Client: How does a small protein grip a surface that mixes greasy methionines and prolines with charged side chains and glycine-rich loops? The target is cytochrome c-551 from Aneurinibacillus, and the binder is a 90-residue minibinder.

Target sequence: MKKMATAGVLLMLALGMTACGGQTAKKPISSDDEVKAALQSRCVMCHGAELKGTGPNPDLTTVGSRLSKEQIKEVLQKGRNGMPGGLVKPEELEVVASYLAKQK

Starting binder: GPSPEELEERYQRRILNDQVDFAEEYMRRMGEQQGVRISPRTLRRLRREMRRLRRRIRRERLDREASERLQREPLRFMQRIQFDMIYPRQ

Consultant: It has to cover nonpolar patches without stranding polar groups that lose their water. All structures and binding outcomes here are computed, with nothing measured. The starting design has no reliably predicted placement on the target.

Client: True or false: I15→V with Q33→W, both in the binder's first helix, changes binding very little.

Consultant: False; predicted binding deteriorates. Valine trims a nonpolar side chain and tryptophan replaces an amide with a bulky ring. Neither design docks convincingly, so contacts cannot explain the drop.

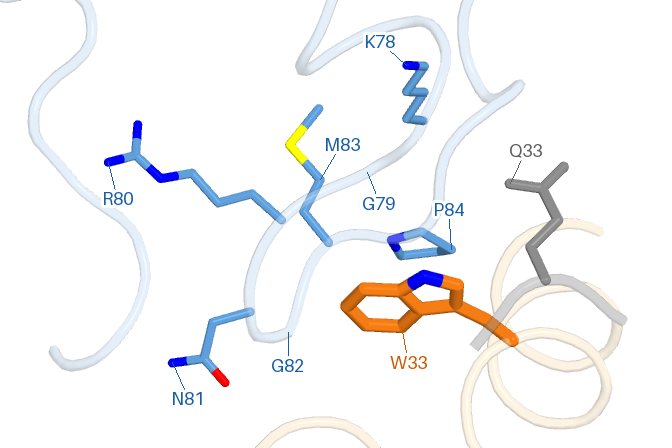
Q33→W near target R80, G82 and P84, with the old side chain gray, the new one orange and target residues blue. Only one of the repeated predictions is pictured each time, with dashes for its possible hydrogen bonds; some don't hold up in repeat predictions, and the text doesn't count them.

Client: Which direction does binding move with D18→Y and Q34→R in that helix?

Consultant: Downward, in the prediction. Removing an acid and adding a base makes the binder more positive, but its placement stays uncertain.

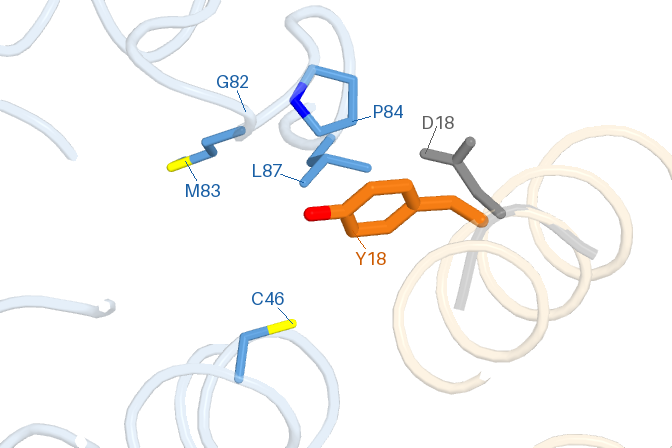
D18→Y near target C46, M83 and P84, with the old binder laid onto the new pose.

Client: Describe how the variant with R14→H, R29→Y, M30→L and, in the third helix, Q82→K binds.

Consultant: It is predicted to bind more weakly than the start. Two arginines become rings, methionine becomes branched and an amide becomes a base, with no dependable interface emerging.

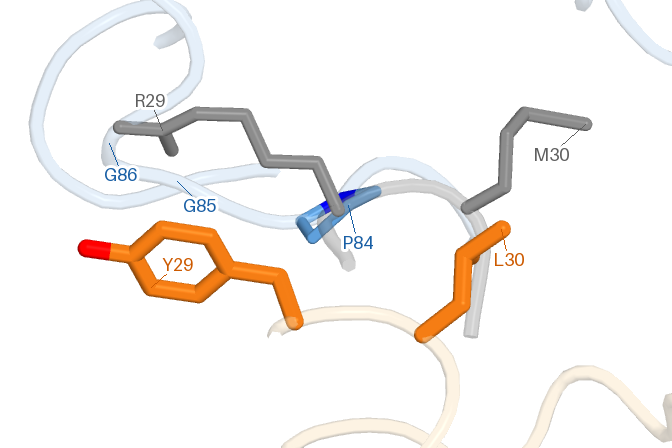
R29→Y and M30→L beside target P84, G85 and G86, with the old binder laid onto the new pose.

Client: True or false: Y11→L with Y26→L makes little difference.

Consultant: False; modelled binding weakens. Both first-helix positions lose an aromatic ring and a hydroxyl, though without a trustworthy complex I cannot name a lost partner.

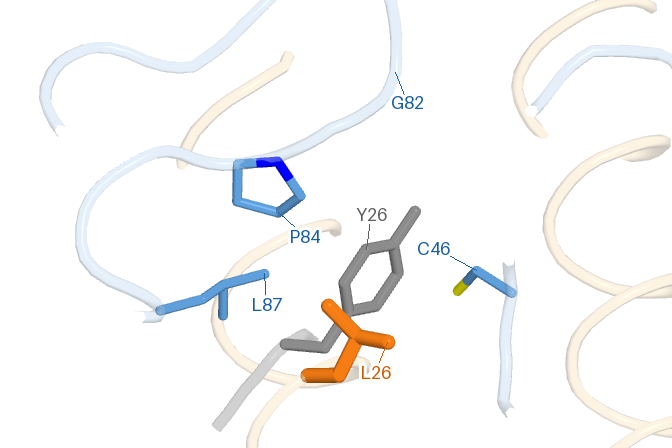
Y26→L near target C46, G82, P84 and L87.

Client: Which way does it go with Y11→F, D18→I, R29→F and Q82→M?

Consultant: Downward, as computed. All four mutations make the surface greasier, yet the binder still finds no definite site.

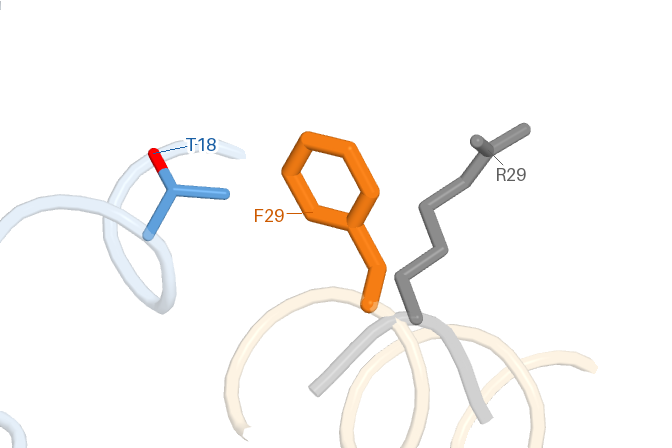
R29→F near target T18, with the old binder laid onto the new pose.

Client: How does the D18→R and Y26→F variant compare?

Consultant: It is expected to bind less well than the start. One mutation reverses a charge and the other removes a hydroxyl. Docking remains unresolved, and so does the cause.

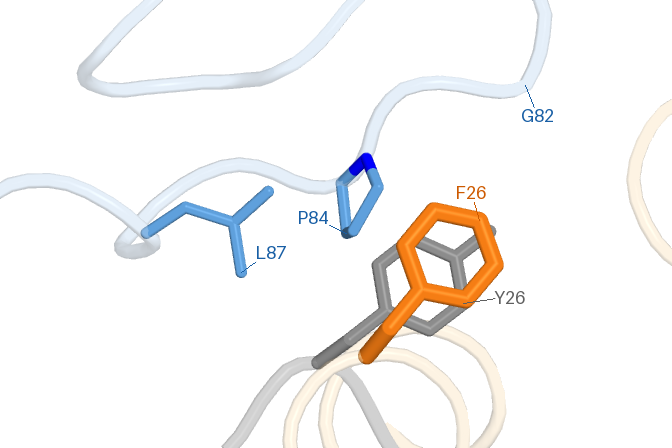
Y26→F near target G82, P84 and L87.

Client: True or false: F22→Q with Q33→S leaves binding much the same.

Consultant: False; the prediction worsens. The first helix gives up a nonpolar ring and shortens a polar side chain, with no credible contacts to compare.

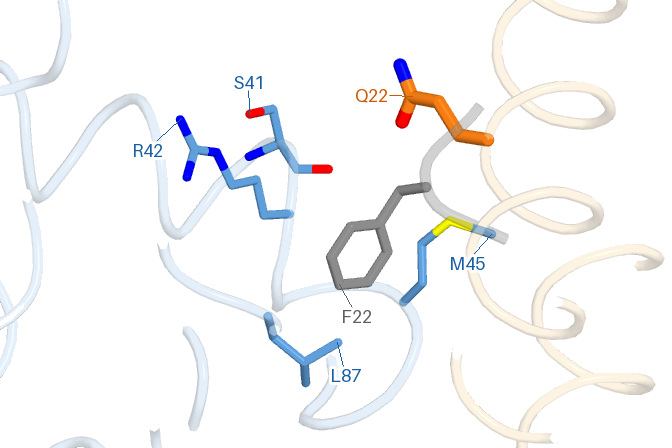
F22→Q near target S41, R42, M45 and L87.

Client: Where does binding move with Y26→W and Q82→E?

Consultant: Predicted binding falls. A larger ring on the first helix and an acid on the third leave the orientation in doubt.

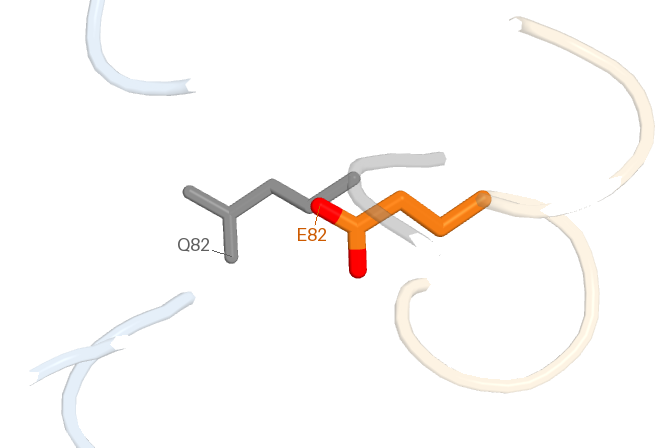
Q82→E, with the old binder laid onto the new pose and no target residue close enough to draw.

Client: Describe the variant with Q19→L and R29→Y.

Consultant: It is modelled as weaker than the start, which remains the current lead. Leucine removes an amide's hydrogen bonding and tyrosine removes a charge, but the complex is too uncertain to blame either.

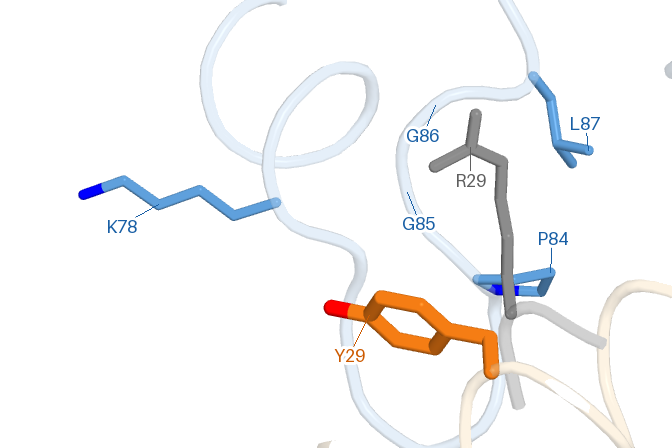
R29→Y near target K78, P84, G85 and G86.

Client: True or false: R14→F in the first helix with I86→R in the third changes little.

Consultant: False; predicted binding improves, and this becomes the current lead. There is now a credible placement, with binder F14 grazing target M12 and binder R86 lying against target P56. Arginine's long stem can cover a proline ring while its charge stays wet, which may help, but the mutations are not tested separately.

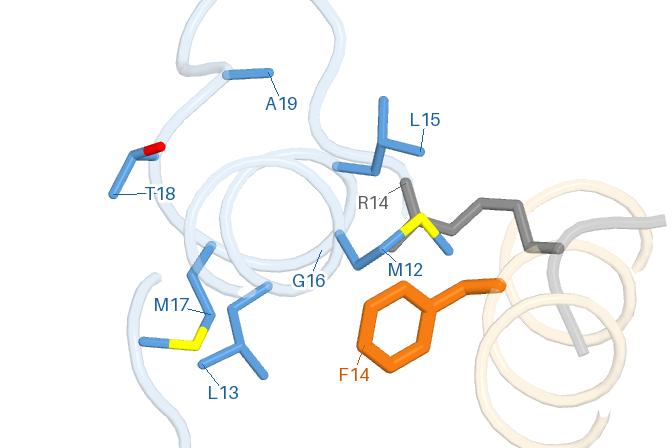
R14→F near target M12, L13 and L15.

Client: Which direction with A23→M and Q34→H in the first helix, plus P74→N and F77→L in the third?

Consultant: Upward, in the prediction, so all four carry forward. Binder A23 only brushes target M45, whereas M23 packs against it, plausibly because a longer, flexible side chain bridges the gap. Binder H34 gives up glutamine's hydrogen bonds to the backbone of target R80 and G82, and lightly touches G82, M83 and P84. Binder position 74 still skims M45, and 77 has no lasting contact either way. The binder also shifts, bringing its F22 onto target C46 and taking its M78 off, so no single mutation earns the credit.

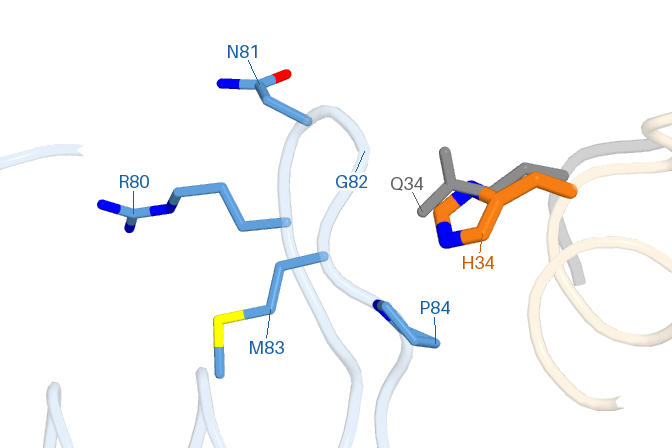
Q34→H beside target R80, G82, M83 and P84.

Client: How does F22→A, Q33→T, Q82→E and R86→M compare with the current lead?

Consultant: It is predicted to bind far more weakly, with no reliable placement left. In the lead, binder F22 nestles against target R42, M45, C46 and L87, and binder Q33 covers P84 and G85, hydrogen bonding to the G85 backbone. Binder Q82 rests on target C46, while binder R86 covers P56 and hydrogen bonds to N57. Alanine cannot fill a ring's space, threonine has less reach and methionine lacks arginine's donors, so several losses probably add up.

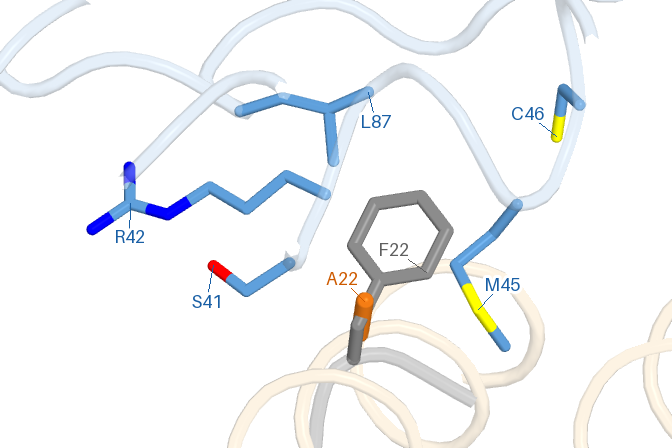
F22→A among target R42, M45, C46 and L87, with the variant laid onto the earlier design's pose.

Client: True or false: F14→W, Y26→L, Q71→E and Q82→L together have little effect.

Consultant: False; predicted binding deteriorates sharply and the docking becomes unreliable again. In the lead, binder F14 just brushes target K26 and binder Q71 has no stable partner. The likelier losses are binder Y26 on target P84, since aromatic faces suit proline rings, and binder Q82 on target C46. That is inference, as neither is isolated.

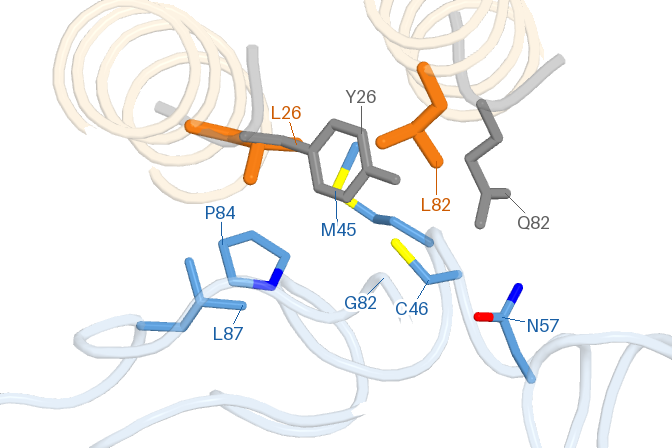
Y26→L and Q82→L near target M45, C46, N57 and P84.

Client: Which way with F14→R and N17→E, both in the first helix?

Consultant: Steeply upward, as modelled, making this the current lead. Position 14 returns to arginine and loses its faint touch on target K26, and position 17 holds no steady contact before or after. Instead the binder moves, so its Y11 hydrogen bonds to target Q40 and its I15 packs against A37. R14 and E17 are spaced to pair along a helix and might steady it, but their target contacts do not explain the gain.

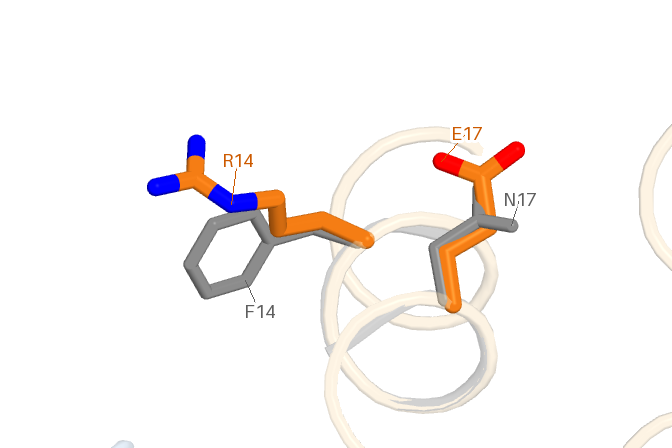
F14→R and N17→E, with the old binder laid onto the new pose and no target residue close enough to draw.

Client: Describe the variant with L7→I, Q19→N, Q33→E and H34→L, all in the first helix.

Consultant: It is expected to bind far more weakly than the current lead. Binder N19 keeps glutamine's hydrogen bond to the target Q40 backbone and its contact with M45, but trades packing on S41 for a backbone hydrogen bond. Binder E33 merely grazes target P84 and G85 and loses the G85 hydrogen bond, perhaps because glutamate lacks glutamine's donor. Binder L34 packs on P84 where histidine skims that loop, and position 7 stays out of contact. The binder shifts and loses the Y11 and I15 contacts just gained, so shortening residue 19 may pull the helix out of position.

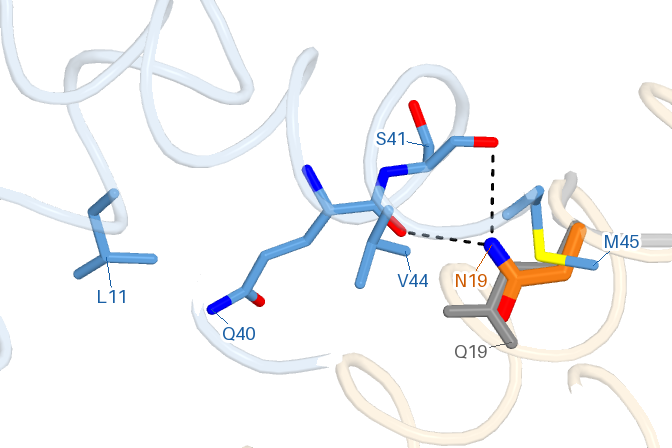
Q19→N beside target Q40, S41, V44 and M45.

Client: True or false: H34→E with Q82→T hardly matters.

Consultant: False; predicted binding drops steeply, and the lead stands. Binder E34 loses histidine's light contacts with target R80 and G82 through P84. Binder T82, probably too short, loses glutamine's packing on target C46 and hydrogen bond to N57. Even the unchanged binder Q33 lets go of P84 and G85, suggesting that the damage spreads.

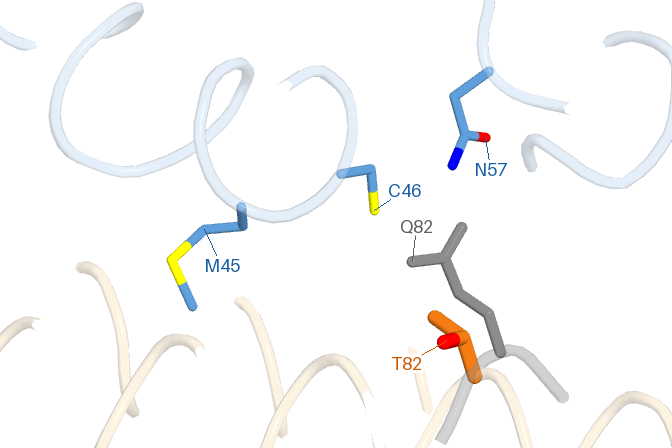
Q82→T near target M45, C46 and N57.

Client: Which design is best overall?

Consultant: The one carrying N17→E, A23→M, Q34→H, P74→N, F77→L and I86→R, with arginine restored at 14. It is predicted to bind far better than the start, through a confidently modelled interface.

Final binder: GPSPEELEERYQRRILEDQVDFMEEYMRRMGEQHGVRISPRTLRRLRREMRRLRRRIRRERLDREASERLQRENLRLMQRIQFDMRYPRQ

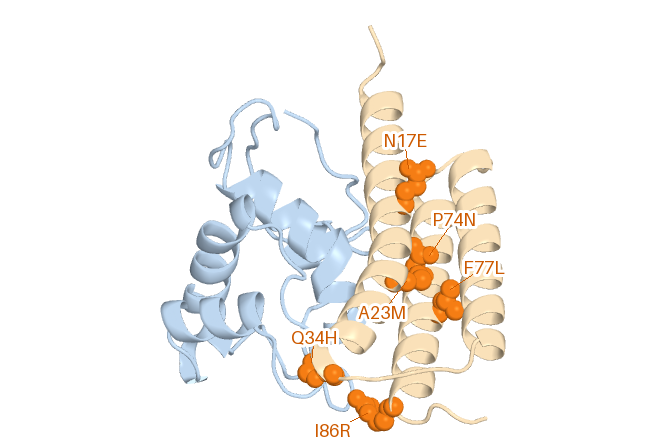
The whole final complex, with the target pale blue, the binder pale orange and side chains that differ from the start as orange spheres.

Client: What does this target want from a binder?

Consultant: The predictions favor nonpolar cover around target M45, supplied by binder F22, M23, L75 and M78, with F22 also reaching C46 and L87. Along the target helix bearing A37, Q40 and S41, they favor a hydrogen-bonding tyrosine at binder 11, nonpolar isoleucine at 15 and a full-length glutamine at 19.

The target's loop from G82 to G86 suits side chains that both cover P84 and hydrogen bond to backbone, as binder Y26, R29 and Q33 do, with M30 adding packing. Long polar side chains fit the third helix, with binder Q82 reaching target C46 and N57, and R86 lying on P56.

The predictions argue against shrinking binder 19, 22 or 82, removing the ring at 26, placing acids at 33 or 34, and adding grease indiscriminately. Each warning comes from combined mutations, so it is a lean rather than a rule for any one position.